The target is glycine cleavage system H protein from Bdellovibrionales: MGFHVPEDLYYTKEHEWAQVDENIVTVGLTEFAQDQLGEVVYVDLPEEGQKVTQGQTFGVVESVKAVSDLFAPVSGTVIEVNSSLLDDPSSLNDDPNNDGWLVRIEMDSEKELANLLRAPEYKKLISEK

The starting design is a 68-residue minibinder: LRAAEKAIRRGFAALMIRSLQEGVNLSAEEIDRILSEYFPEEEKHPELRAKMDKLTENFARRLERNLQ

Folding the sequences together gives this model.
Amino acid sequence: MGFHVPEDLYYTKEHEWAQVDENIVTVGLTEFAQDQLGEVVYVDLPEEGQKVTQGQTFGVVESVKAVSDLFAPVSGTVIEVNSSLLDDPSSLNDDPNNDGWLVRIEMDSEKELANLLRAPEYKKLISEK
Amino acid sequence: LRAAEKAIRRGFAALMIRSLQEGVNLSAEEIDRILSEYFPEEEKHPELRAKMDKLTENFARRLERNLQ
């Protein structure tokens, strides 16, 4: 019944995960988020080179149940987009922590990581739902 | 070309949402027929036709999975 929440990731209160490798941050939706959304049918993602700001929207995901904004976990420049999701977003449902990644951001400052949640805090957030 | 690709993806998404909400199962052939009427000029372009074929295949698979 519990959702998988990898210990080595950062999380937003808006249910995005962030994997940090030096100054490159890979972003996706948590298993909890995809469960709440249901079958994802459409994703709108930014272009490579676009700037994003921590806590502001960078894209949109649409499911059969809802339309939800995607919020940037860190400020920076989008350097890669998972273009396979544009044609077939099912990986967001089927493998949200791996194949379902959304964008990679070259972060402006690692100081912003202090604003994010780690796994214990995120687990508490989703257990109170 | 990118604007056309986005419009095609939006059209497929809209049809998929409606089909899932109404419980209407569509075959790949039916999906192709419907969307080809919406994008008659776009399907004449090889790159866009290929995109539509892939979306149709994915769409049919996901409908069957969700409506079974």

The site has two parts. Binder helix 1 lies across a strand surface formed by the target's Val41, Tyr42, Asp44 and Glu62, while helix 3 faces an acidic stretch that includes the target's Glu39, Asp87, Asp88 and Asp94. All structures and binding effects here are computed, and none has been tested experimentally.

## Round 1: positions 9 and 62

Where does p.Arg9Asn with p.Arg62Lys land relative to the running best, for now the starting design? Below it in predicted binding.

Binder Arg9 rests against the target's Tyr42 and Leu86. Binder Arg62 forms a salt bridge with target Glu39, hydrogen-bonds to the Val40 backbone and touches Ser90. The variant has no reliable pose. Lysine keeps the charge but offers fewer hydrogen bonds, though either mutation could be responsible.

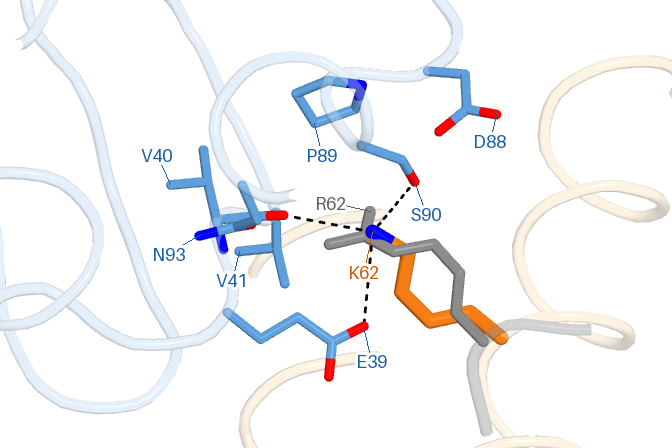
The p.Arg62Lys site, with the old side chain gray, the new one orange and target residues, including Glu39, Val40 and Ser90, blue. Here and below, any dashes link polar atoms that lie close in one sampled model; the text counts only contacts that most of the models share.

## Round 2: positions 10 and 55

Is p.Arg10Met with p.Leu55Met predicted to be the better binder? No, it is predicted to be worse.

In the running best, Arg10 lies against target Tyr42 and pairs with Glu62, while Leu55 touches target Asp87. Methionine cannot form that salt bridge, a plausible cost, but the variant's placement is too uncertain to check.

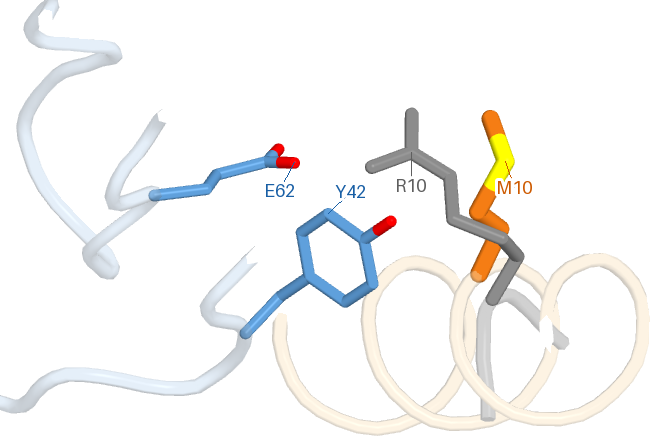
The p.Arg10Met site with target Tyr42 and Glu62.

## Round 3: positions 62 and 65

Does p.Arg62Ile with p.Arg65Phe improve binding? No, it makes predicted binding worse.

Both binder arginines pair with target Glu39, and Arg65 also reaches Asp94. No convincing complex emerges, perhaps because two hydrophobic side chains leave these acids without their positive partners.

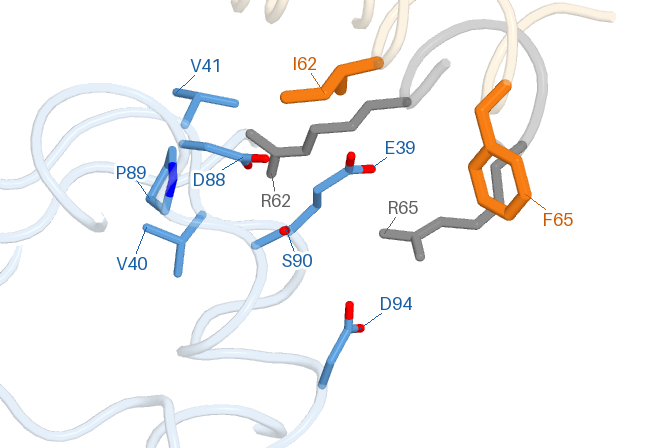
The p.Arg62Ile and p.Arg65Phe sites with target Glu39, Val40 and Asp94.

## Round 4: position 13

In the model, does p.Ala13Tyr tighten or loosen the complex? It loosens it greatly.

Binder Ala13 sits against the target's Val41 and Tyr42. With tyrosine there, the binder finds no dependable position, suggesting that a large ring does not fit where a methyl group does.

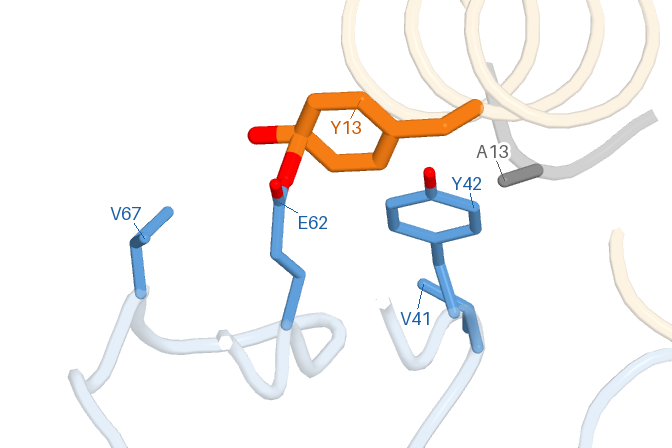
The p.Ala13Tyr site with target Val41 and Tyr42.

## Round 5: positions 17 and 20

Where does p.Ile17Pro with p.Leu20Arg land? Far below the running best in predicted binding.

Binder Ile17 contacts target Val41 and Glu62, and Leu20 meets target Val64. The variant's pose is unresolved. Proline may disrupt helix 1, and arginine puts a charge beside a hydrophobic residue, but their effects cannot be separated.

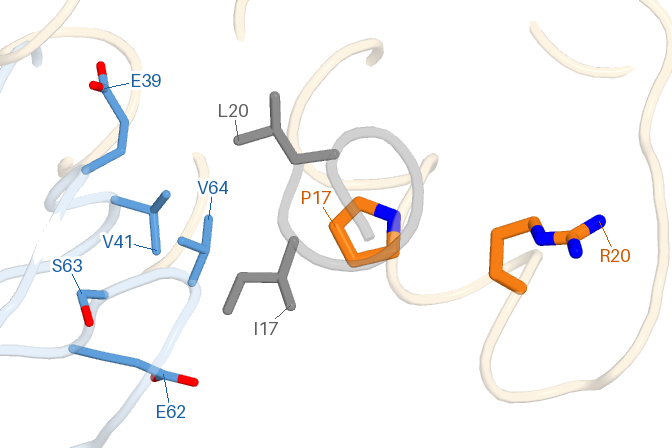
The p.Ile17Pro and p.Leu20Arg variant laid onto the earlier pose, with target Val41, Glu62 and Val64.

## Round 6: position 66

Is p.Asn66Leu predicted to bind better? Yes, and it becomes the running best.

Binder Asn66 hydrogen-bonds to target Glu39, whereas leucine nestles against that residue, perhaps using its nonpolar stem. Binder Arg62 gains a hydrogen bond to target Asn93 and keeps its Glu39 salt bridge, though it no longer lies against Glu39. Binder Leu20 and Lys51 lose their packing with target Val64 and Asp87, respectively, so the benefit seems to be the net result of several adjustments.

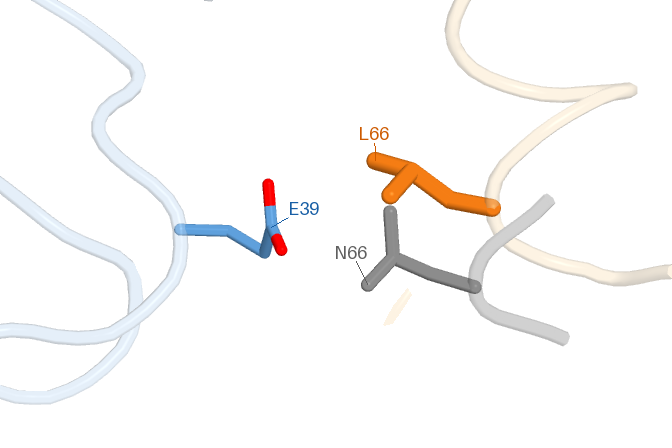
The p.Asn66Leu site with target Glu39.

## Round 7: position 10

Does p.Arg10Phe improve binding? No, predicted binding is much worse.

Binder Arg10 now contacts target Tyr42 without its earlier salt bridge. Phenylalanine could in principle stack there, yet the model cannot settle on a pose. Together with round 2, this hints that a flexible, positive side chain suits this acid-flanked spot better than a nonpolar one.

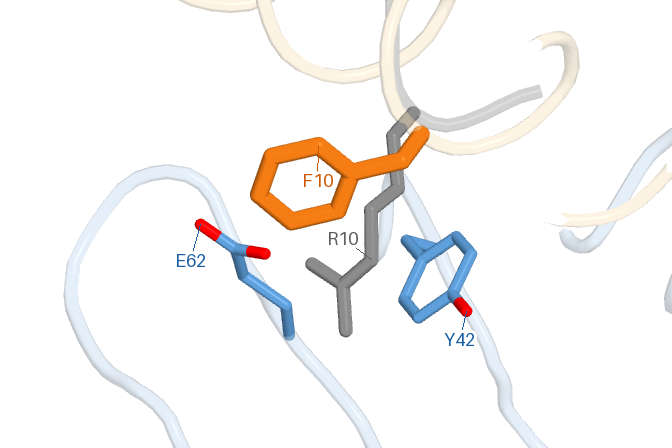
The p.Arg10Phe site with target Tyr42 and Glu62.

## Round 8: position 9

Does p.Arg9Pro tighten or loosen the modeled complex? It loosens it severely.

Binder Arg9 leans on target Tyr42 and Leu86, and the variant cannot be placed reliably. Proline lacks both arginine's reach and the backbone NH a helix needs, so it probably harms the contact and its scaffold together.

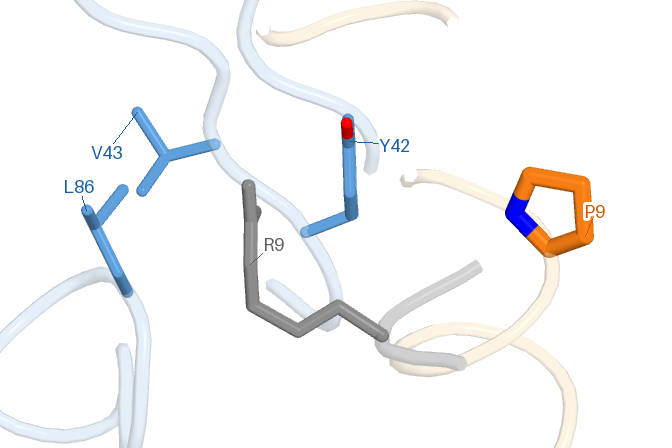
The p.Arg9Pro variant laid onto the earlier pose, with target Tyr42, Val43 and Leu86.

## Round 9: positions 54 and 62

Where does p.Lys54Arg with p.Arg62Ser land? Below the running best in the prediction.

Binder Lys54 rests against target Asp87 and forms a salt bridge with it, and arginine keeps only the bridge. Binder Ser62 merely grazes target Asp88, giving up arginine's links to Glu39, Val40, Ser90 and Asn93. That looks like the larger loss, although the mutations come together.

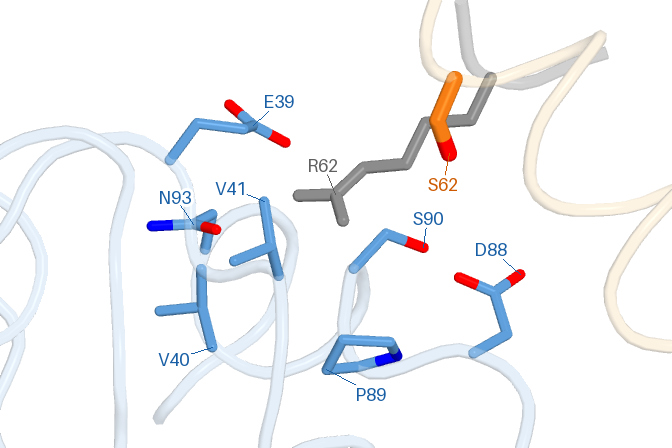
The p.Arg62Ser site with target Glu39, Val40, Asp88, Ser90 and Asn93.

## Round 10: position 62

Is p.Arg62Leu predicted to be the better binder? No, it is predicted to be far worse.

Leucine only brushes the target's Glu39, Val40 and Val41, and can make none of arginine's polar bonds. Binder Leu20 regains target Val64 and binder Arg65 regains its bridge to target Glu39, but these do not compensate. As a lone mutation, this points directly to the value of Arg62.

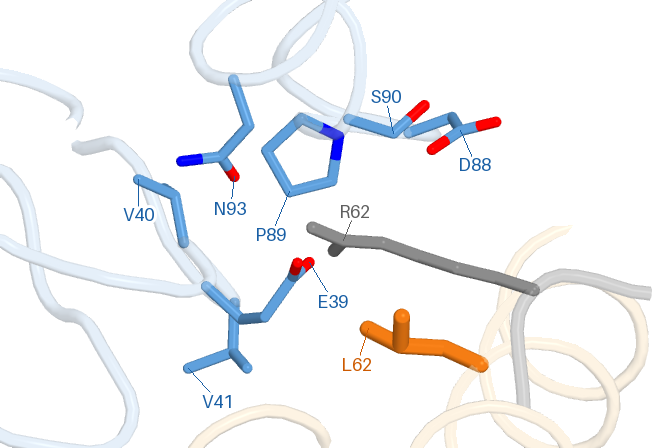
The p.Arg62Leu site with target Glu39, Val40 and Val41.

## Round 11: positions 6 and 62

Does p.Lys6Gly with p.Arg62Trp improve binding? No, the predicted drop is large.

Binder Lys6 touches target Tyr42 and pairs with Asp44, neither of which a glycine is equipped to do. Tryptophan replaces the charge of binder Arg62 with bulk. The resulting pose is unreliable, possibly because both helices lose a salt bridge.

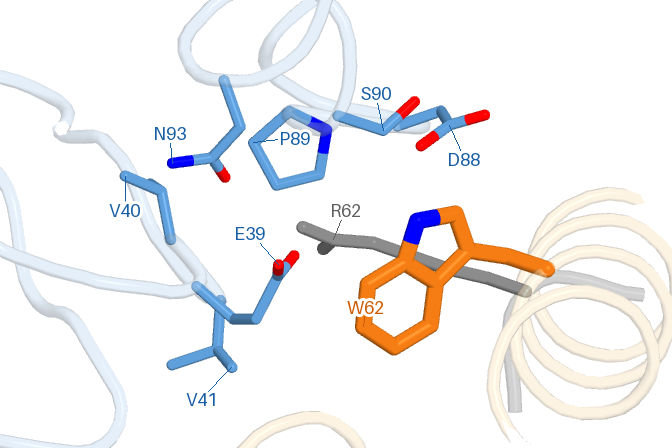
The p.Arg62Trp site, with the variant laid onto the earlier pose, beside target Glu39, Val40, Ser90 and Asn93.

## Round 12: positions 9 and 54

In the model, does p.Arg9Lys with p.Lys54Arg tighten or loosen the complex? It loosens it.

The binder adopts a different pose. Its residue 9 leaves target Tyr42 and Leu86 to hydrogen-bond with Ser91. Its residue 54 leaves target Asp87 for salt bridges with Asp95 and Asp99, plus a hydrogen bond and packing with Asn98. Preserving charge evidently does not guarantee preserving the pose.

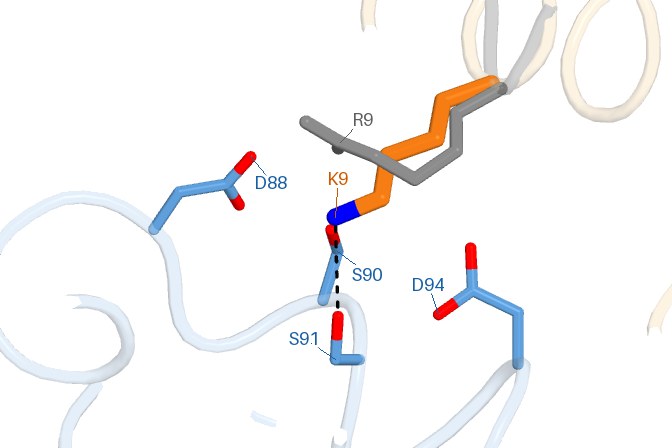
The p.Arg9Lys site, with the old binder laid onto the new pose, beside target Ser90, Ser91 and Asp94.

## Round 13: position 21

Where does p.Gln21Phe land? Far below the running best in predicted binding.

Binder Gln21 has only a glancing contact with target Val64, yet the variant lacks a credible pose. So light a contact does not explain the drop.

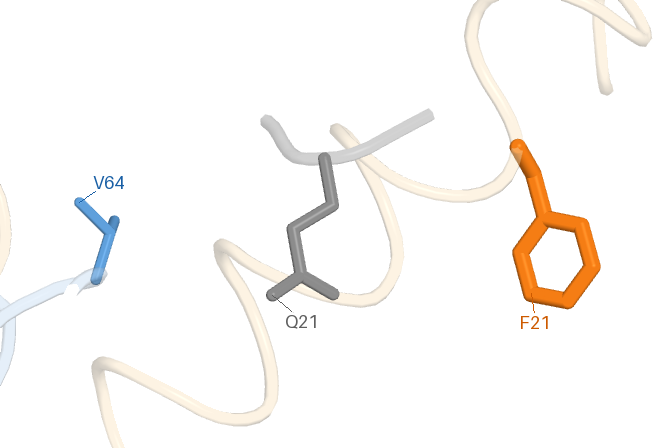
The p.Gln21Phe variant laid onto the earlier pose, with target Val64.

## Round 14: position 44

Is p.Lys44Arg predicted to bind better? No, it is comparable and is not kept.

Neither side chain makes lasting contact with the target from this binder loop, which fits a neutral result.

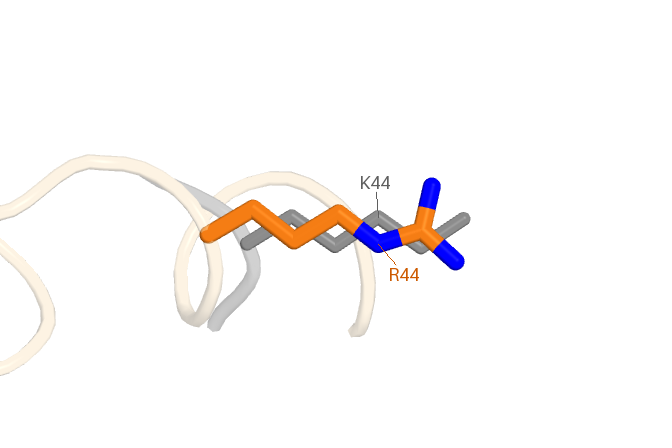
The p.Lys44Arg site, with no target residue close enough to draw.

## Round 15: position 66

Does p.Leu66Ile improve binding? No, the prediction is roughly neutral, and leucine stays.

Both side chains rest against target Glu39, so either branched shape seems to serve. New contacts from binder Leu20 to target Val64 and from binder Arg61 to target Asp88 bring no clear advantage.

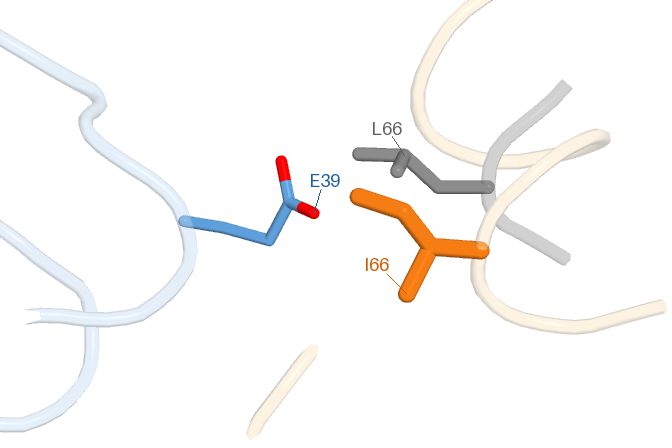
The p.Leu66Ile site with target Glu39.

## Round 16: positions 2 and 20

Does p.Arg2Lys with p.Leu20Phe tighten or loosen the modeled complex? It loosens it.

Binder Arg2 forms a salt bridge with target Glu47 that lysine does not hold. Binder Phe20 meets target Val64 more fully than leucine does, and binder Lys51, Arg61 and Arg62 pick up contacts with target Asp87, Asp88 and Pro89, respectively. The lost bridge or the ring's bulk may outweigh these gains, but the contacts do not settle it.

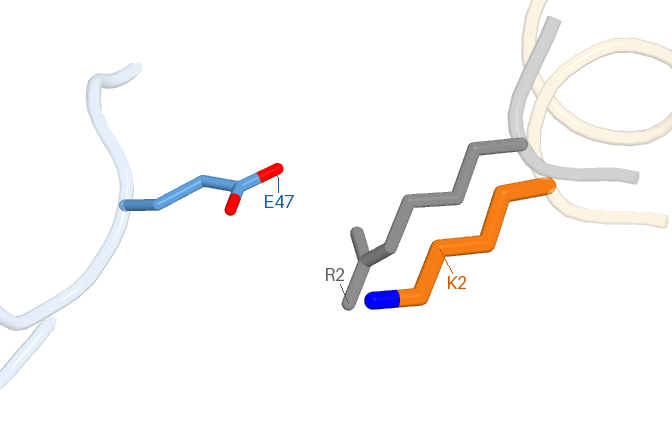
The p.Arg2Lys site with target Glu47.

## Round 17: positions 43 and 64

Where does p.Glu43Ile with p.Glu64Ala land? Above the running best in predicted binding, so both mutations carry forward.

Neither binder position, one in a loop and one in helix 3, steadily touches the target before or after, so contacts offer no explanation. Removing two negative charges may ease repulsion from this acidic target.

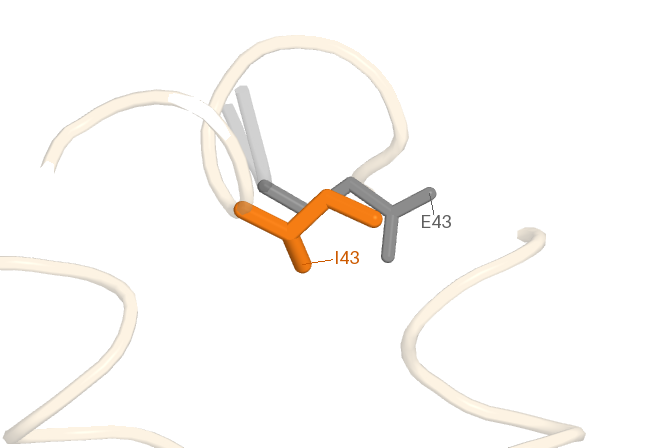
The p.Glu43Ile site, with no target residue close enough to draw.

## Round 18: positions 17 and 51

Is p.Ile17Lys with p.Lys51Tyr predicted to be the better binder? Yes, and both mutations are kept.

Binder Ile17 touches target Val41 and Val64. Lysine keeps the Val64 contact and adds a salt bridge to target Glu62, suiting a spot where nonpolar and acidic surfaces meet. Binder Lys51 has no lasting partner, whereas tyrosine lies against target Asp87 and hydrogen-bonds to it. Either mutation could supply the gain.

Elsewhere, binder Arg10 gains a hydrogen bond to target Tyr42, and binder Leu20 regains target Val64. Binder Arg9 loses target Tyr42 and a bond to the Val43 backbone, and binder Asn58 loses its bond to the target's Asp87 backbone.

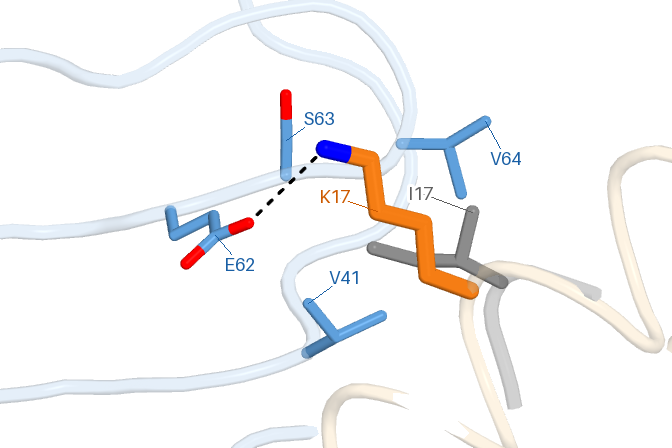
The p.Ile17Lys site with target Val41, Glu62 and Val64.

## What this target wants

The best design overall carries p.Ile17Lys, p.Glu43Ile, p.Lys51Tyr, p.Glu64Ala and p.Asn66Leu. It has a confidently modeled interface and is predicted to bind far better than the start.

Its sequence is: LRAAEKAIRRGFAALMKRSLQEGVNLSAEEIDRILSEYFPEEIKHPELRAYMDKLTENFARRLARLLQ

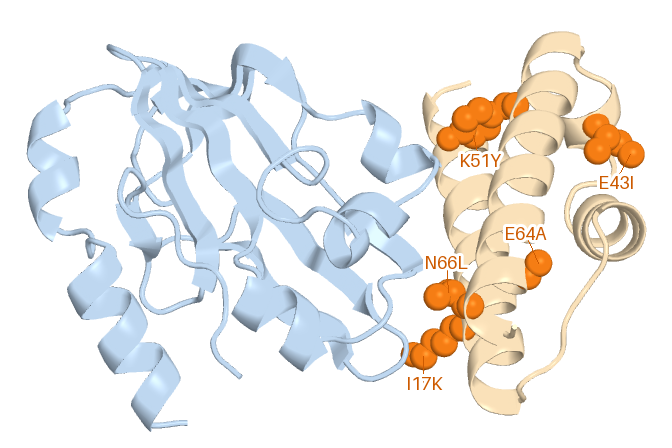
The final complex, with the target pale blue, the binder pale orange and side chains that differ from the start as orange spheres.

On binder helix 1, the predictions favor a small residue at 13 against target Val41 and Tyr42, with Met16 and Leu20 covering target Val41 and Val64. Long, positive side chains surround them: Lys6 for target Asp44, Arg9 for Leu86, Arg10 for Tyr42 and Lys17 for Glu62.

On helix 3, they favor Arg62, which links the target's Glu39, Val40, Ser90 and Asn93, and leucine or isoleucine at 66 against target Glu39. Binder Tyr51, Lys54 and Leu55 gather around target Asp87, while binder Asn58 and Arg65 meet target Asp88 and Asp94, though none of these five is tested alone. Less negative charge away from the interface may also help.

The predictions argue against replacing Arg62, putting proline in helix 1, or placing aromatic rings at binder positions 10, 13 and 21. Even swaps between arginine and lysine deserve caution at this interface.